# Nanobody variants against coactosin-like protein

The target is coactosin-like protein from Pterygota, possibly a single domain of it.

Target sequence: MSVETVEGTEYDQIVLNGPKKVAMATSLDADAIREAYADVRSDTSETQWAVFKFDGQRIVCFAKGDEFDKFKEHFGENERAFGYIRVQTGDEMSKRQKFLFVTWVGPSVSVIQRAKMSTDKSMIKDIIKNFAVELQLEALSECDLSYFKEALNKAGGANYGTGVRDL

Starting nanobody: EVQLVESGGGLVKPGGSLRLSCAASGFYFSVARMAWFRQAPGKEREFVSKISYLGRTYYADSVKGRFTISRDNAKNSLYLQMNSLRAEDTAVYYCARVGVNSDIEDAIWGQGTLVTVSS

In silico complex, binder last:
Amino acid sequence: MSVETVEGTEYDQIVLNGPKKVAMATSLDADAIREAYADVRSDTSETQWAVFKFDGQRIVCFAKGDEFDKFKEHFGENERAFGYIRVQTGDEMSKRQKFLFVTWVGPSVSVIQRAKMSTDKSMIKDIIKNFAVELQLEALSECDLSYFKEALNKAGGANYGTGVRDL
Amino acid sequence: EVQLVESGGGLVKPGGSLRLSCAASGFYFSVARMAWFRQAPGKEREFVSKISYLGRTYYADSVKGRFTISRDNAKNSLYLQMNSLRAEDTAVYYCARVGVNSDIEDAIWGQGTLVTVSS
Repeated sequence: MSVETVEGTEYDQIVLNGPKKVAMATSLDADAIREAYADVRSDTSETQWAVFKFDGQRIVCFAKGDEFDKFKEHFGENERAFGYIRVQTGDEMSKRQKFLFVTWVGPSVSVIQRAKMSTDKSMIKDIIKNFAVELQLEALSECDLSYFKEALNKAGGANYGTGVRDL
Repeated sequence: EVQLVESGGGLVKPGGSLRLSCAASGFYFSVARMAWFRQAPGKEREFVSKISYLGRTYYADSVKGRFTISRDNAKNSLYLQMNSLRAEDTAVYYCARVGVNSDIEDAIWGQGTLVTVSS
């Protein structure tokens, strides 16, 4: 949308022609998202995951929890959502905590909202910076701990060369 | 803006009961850790009870077995059921939203409601 504006000052006035259209911009509940991010990353917290959803045009922390089955319940057919989840990998002698960033665009989400997901995702990733893997889920069958662990294992070489949990 | 408004305080005889309520607004209550603190005249504010967003409850030793914390996420409300009240329970009771570390310095406080236990 292009807008030419007439200001309230007599020296800089530009006459606007035609109707103005105001698009609702995506915003963040930034403090709540930061708190949830710290919560999931805390080794002493009960929190294992957080889910973020759109409340109107605002991305909010919608849920937090510790049970995987409750995490996957948040990915509805008509919804866009983000997840941040702690997953334990390795064996008893070398247990490691890895973090995934998950994006979900339900199959019944409108074309316009689906197209916006890349831009909207970039906004929340300015807060949720540290994760080993980003997963873009297209089916609920992919919201599965074995699949998540497989993705983390495949990215293990990337951790040597591109990023670590602490970056 | 975050707001916490306590109610339900009053005068009660020893052995009596009161139920405190805290109405919350301005944040997503269902993901918040909530707590009750109290402050008797001339004393520092002290922990009474907290409840996690998962429903786990924690109590100060002085109130265990007598007080019950609960929450109703549909009503954005926190409660404290106080039974078997004693004179030493006399204090201003504060509702609080606490962070992951439950630090008093990071808490958001209500205005308080006075509970007086006397014969």

All structures and outcomes here are computed predictions, and none has been tested experimentally.

## CDR1 and CDR2

Round 1 combines R33S and R56M (numbered sequentially along the chain), which together push predicted binding downward. In the parent, meaning the best design so far, binder R33 forms a salt bridge with target D39 and a hydrogen bond with S45, despite lying near the positive K64. Binder R56 pairs with target E46. The neutral replacements cannot form salt bridges, and the variant has no reliable pose.

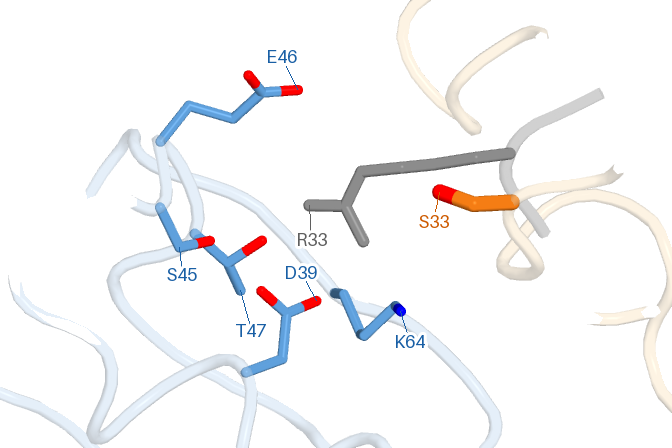
R33S is shown with the old side chain in gray, the new in orange, and target D39, S45, E46, T47 and K64 in blue. The close-ups each come from a single predicted structure, whose polar contacts are dashed; the text follows the consensus of the predictions, so the two can differ.

In round 2, A32Y makes the modelled interaction stronger than the parent's. The binder's alanine has no stable contact, whereas tyrosine just reaches the target's helical residues A32 and E35. Binder V100 also gains a backbone hydrogen bond to target E35, while binder V31 loses its packing against target K64. The larger side chain may help seat the nanobody on the helix, and it is carried forward.

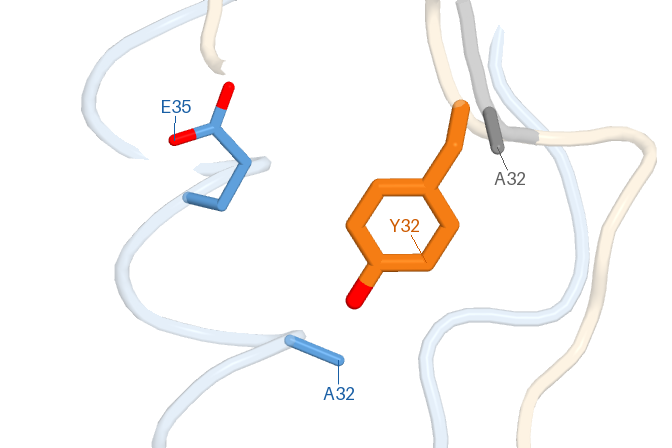
Binder swap A32Y is shown beside target A32 and E35.

The model suggests that Y53G, in round 3, leaves affinity far lower than before. The tyrosine hydrogen-bonds to target T47 and lies against T47 and K64. Glycine removes that surface and probably loosens CDR2, and no dependable binding mode emerges.

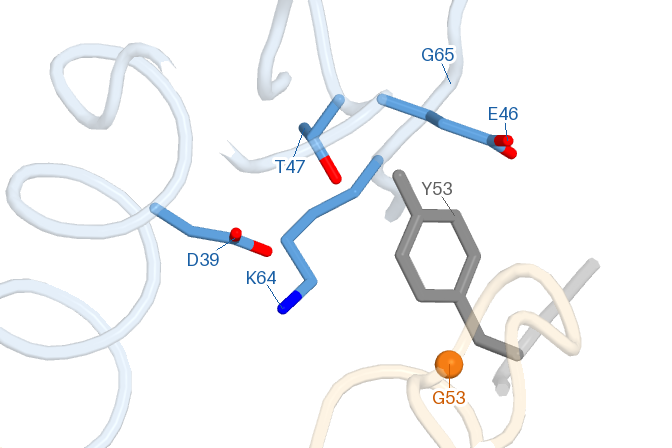
Y53G is shown with target D39, E46, T47, K64 and G65.

Round 4 pairs Y28D with R33F and drives predicted binding sharply downward. Binder Y28 hydrogen-bonds to target D55 and rests on V60, while R33 in this parent bridges to both target D39 and E46. Aspartate could repel D55, and phenylalanine cannot pair with either acid. The variant's placement is uncertain, and the two effects cannot be separated.

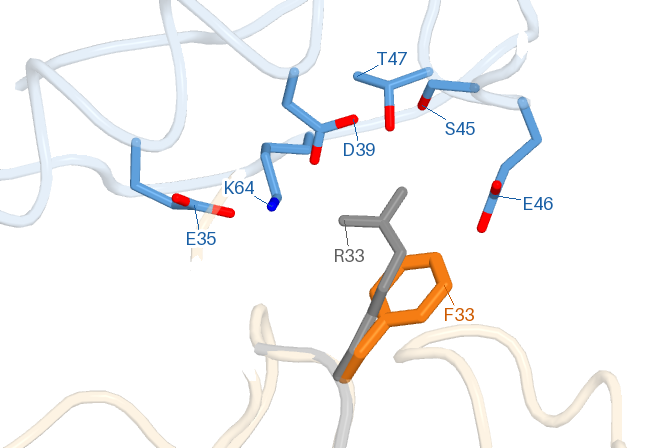
R33F is overlaid on the parent's pose, near target E35, D39, S45, E46, T47 and K64.

## CDR3 beside target E35

Relative to the parent, G99N in round 5 strengthens the computed interaction. Glycine only grazes target E35, whereas asparagine packs against it. A neutral polar side chain plausibly adds contact without repelling the carboxylate. N99 joins Y32 in the parent.

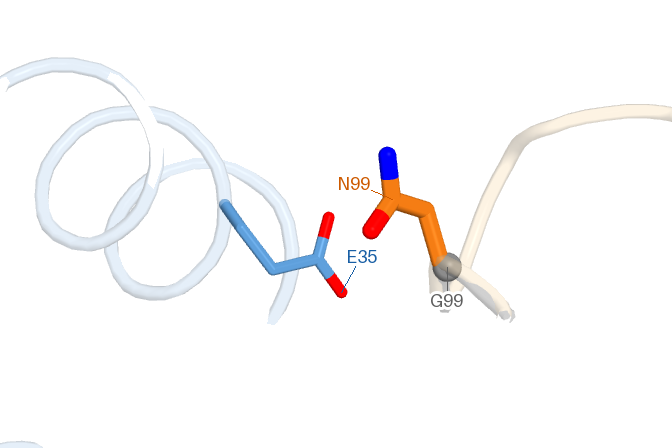
G99N is shown beside target E35.

## The target's loops and strands

In round 6, S52P is predicted to leave affinity much lower. The serine hydroxyl hydrogen-bonds to target E46, but proline has no donor and keeps no consistent contact. Binder R56 also loses a salt bridge to target D66. New packing of binder L54 on target G65 apparently does not compensate, nor does the separation of binder R33 from target K64.

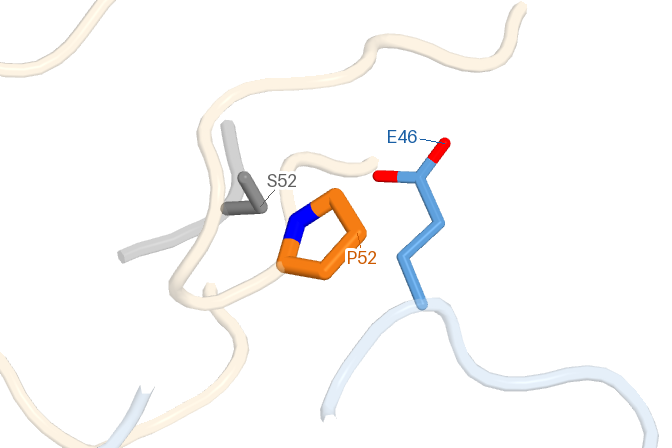
S52P is shown beside target E46.

Round 7 combines Y28I and Y53I, which push predicted binding upward. The tyrosines' hydrogen bonds to target D55 and T47 disappear, yet binder I28 still covers target V60, and binder I53 still meets target T47 and K64. Elsewhere, binder Y32 settles against target E35 and binder L54 gains a backbone hydrogen bond to target E46, although binder R56 loses its bridge to target D66. Nonpolar packing seems to matter more here than the hydroxyls. Both swaps are kept, and neither can be credited alone.

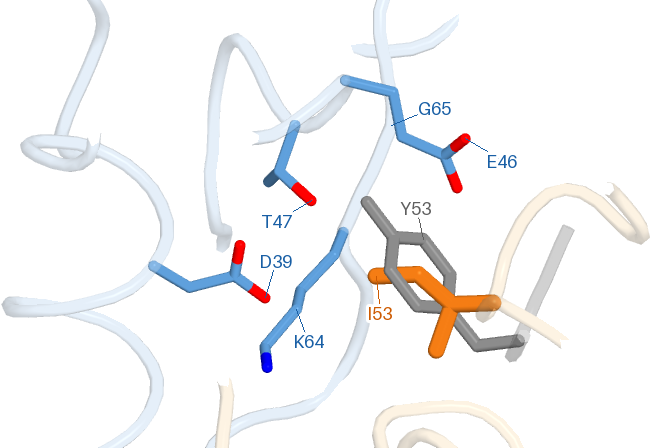
Y53I is shown with target D39, E46, T47, K64 and G65.

In round 8, I53L with L54P makes the modelled interaction far weaker than the parent's. Binder L53 keeps target K64 but loses T47. Binder P54 still touches target E46, but lacks leucine's backbone hydrogen bond to it and its contact with D66. The salt bridge to E46 passes from binder R56 to R33. Altered branching, proline's constrained backbone or both may spoil the fit.

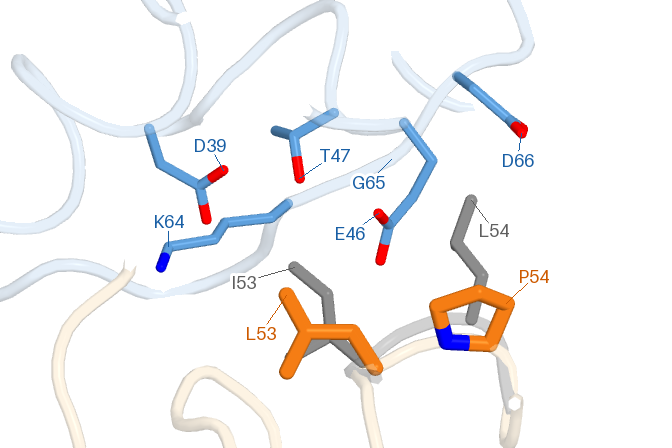
I53L and L54P are shown with target D39, E46, T47, K64, G65 and D66.

## Along the target helix

The model suggests that V100P, in round 9, leaves affinity far lower. Valine makes a backbone hydrogen bond to target E35 and sits against A38 and D39. Proline contacts E35 and D39 but loses the bond, consistent with its missing amide hydrogen. The disturbance appears to spread, as binder Y32, I53 and L54 also lose interactions.

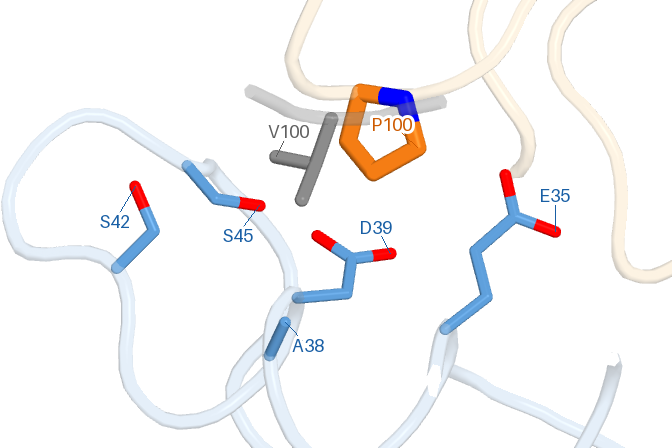
V100P is shown with target E35, A38, D39, S42 and S45.

Round 10 introduces Y32E and V100Y, sending predicted binding steeply downward. In the parent, binder Y32 lies against target A32 and E35, and binder V100 against target A38 and D39. The variant cannot be placed reliably. Glutamate may repel E35 and tyrosine may crowd the helix, and either could account for the loss.

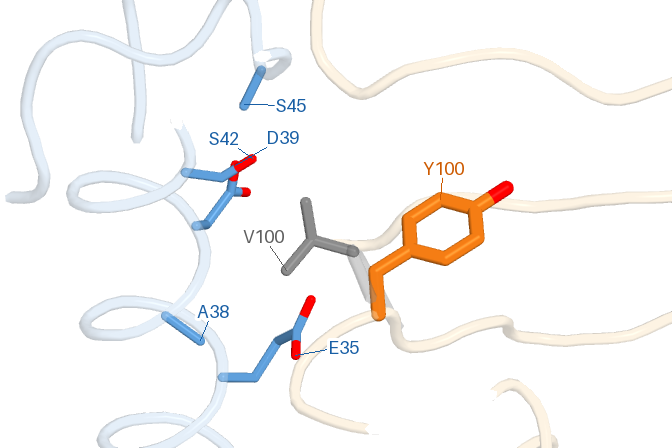
V100Y is overlaid on the parent's pose, near target E35, A38, D39, S42 and S45.

Compared with the parent, N101S in round 11 greatly weakens the computed interaction. Asparagine only brushes target A38 and S42, and serine has no lasting contact. The pose shifts, and packing is lost between binder Y32 and target E35 and between binder R56 and target E46. The slight contacts of N101 do not explain so large an effect.

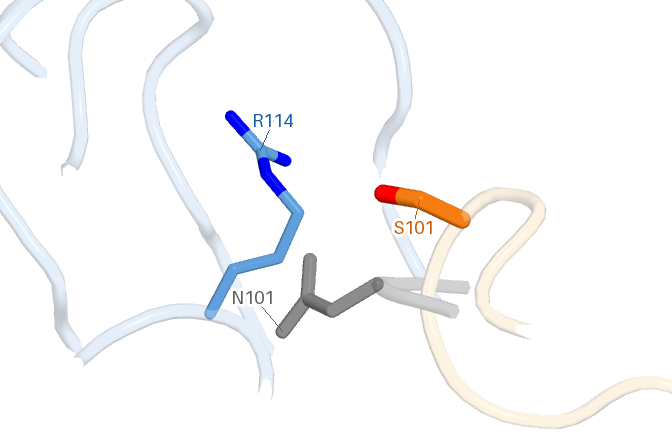
N101S is shown near target R114, with the parent overlaid on the new pose.

## Binder positions 33 and 56

In round 12, R33K with R56I is expected to leave affinity far lower. The arginines form salt bridges with target D39 and E46, respectively, and without them no convincing pose is found. Lysine keeps the charge but has less reach and fewer hydrogen-bond donors, while isoleucine drops the charge entirely. Their separate costs are unknown.

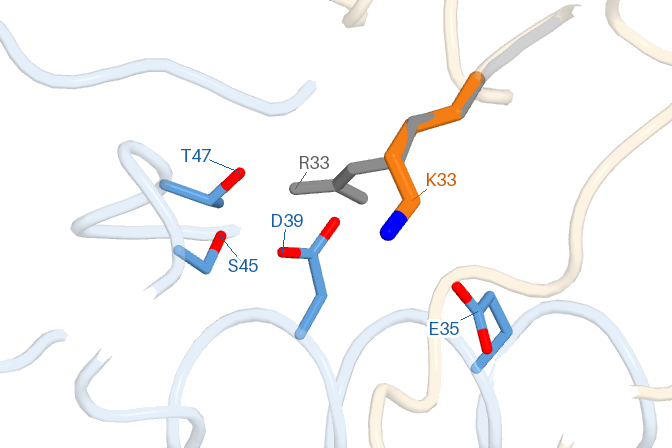
R33K is overlaid on the parent's pose, near target E35, D39, S45 and T47.

Round 13 tests R33L alone, which pushes predicted binding strongly downward. Leucine removes the like charge near target K64, but can neither bridge to D39 nor hydrogen-bond to S45, and the pose becomes uncertain. Those polar contacts appear to outweigh any repulsion.

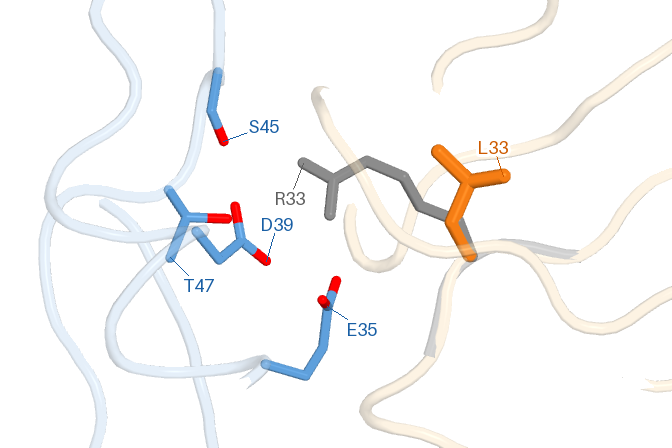
R33L is overlaid on the parent's pose, near target E35, D39, S45 and T47.

Relative to the parent, R56Y in round 14 makes the modelled interaction much weaker. Arginine both leans on target E46 and complements its charge. Tyrosine offers bulk without charge and yields no trustworthy pose, suggesting that the ion pair matters.

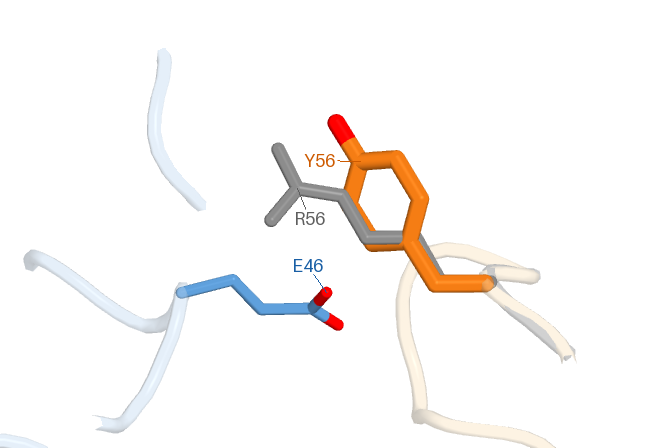
R56Y is overlaid on the parent's pose, beside target E46.

## Binder positions 98 and 99

The model suggests that V98Y, in round 15, leaves affinity far lower than before. Valine makes only marginal contact with target E35, and the variant has no well-defined pose. Lost contact explains little, though the large ring might distort CDR3.

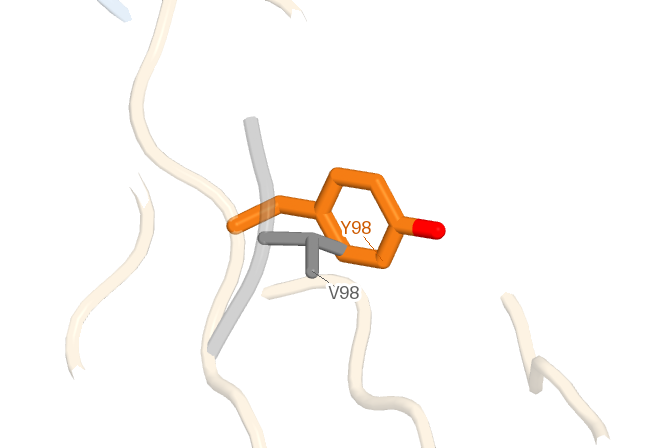
V98Y is overlaid on the parent's pose, with no target residue close enough to be drawn.

In round 16, N99E pushes predicted binding sharply downward. Asparagine rests against target E35, whereas the glutamate variant cannot be positioned with confidence. Repulsion between the two carboxylates is a likely cause, consistent with neutral asparagine outperforming both glycine and glutamate here.

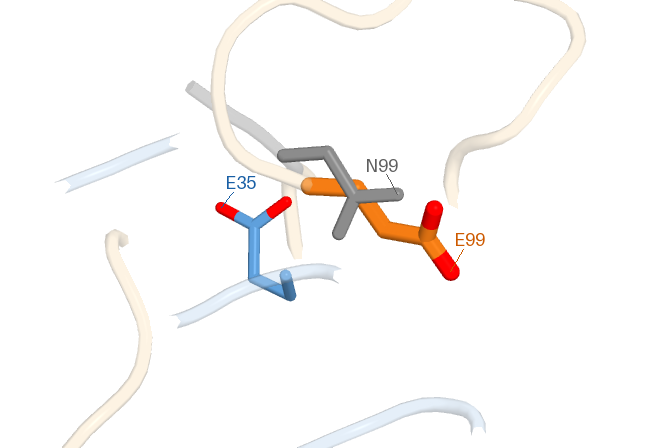
N99E is overlaid on the parent's pose, beside target E35.

## The interface as a whole

The best design is that of round 7. It carries Y28I, A32Y, Y53I and G99N, has a confidently modelled interface, and is predicted to bind far better than the start.

Final nanobody: EVQLVESGGGLVKPGGSLRLSCAASGFIFSVYRMAWFRQAPGKEREFVSKISILGRTYYADSVKGRFTISRDNAKNSLYLQMNSLRAEDTAVYYCARVNVNSDIEDAIWGQGTLVTVSS

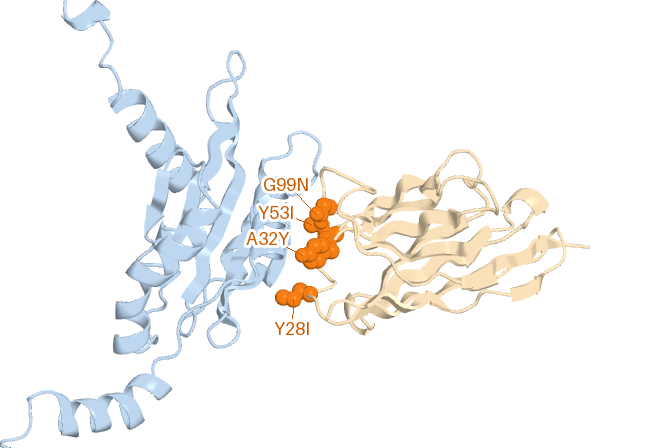
The final complex is shown with the target in pale blue, the binder in pale orange, and side chains that differ from the start as orange spheres.

The predictions favor a binder that answers the target's acidic residues with charge and hydrogen bonds: R33 for target D39 and S45, and S52 and R56 for target E46. Around these they favor medium-sized nonpolar side chains, with I28 on target V60, V31 on target C61, A63 and K64, I53 on target T47 and K64, L54 on target E46 and D66, and V100 on target A38 and D39. Binder V31, L54 and V100 also make backbone hydrogen bonds. Beside target E35, the preferred binder residues are aromatic Y32 and neutral N99, with V98 and N101 best left in place.

In the binder, the predictions disfavor replacing either interface arginine, placing acids near the target's carboxylates, reducing position 53 to glycine, or adding a large ring at 98. They also disfavor proline at 52 or 100 and, on the weaker evidence of paired swaps, proline at 54 and tyrosine at 100.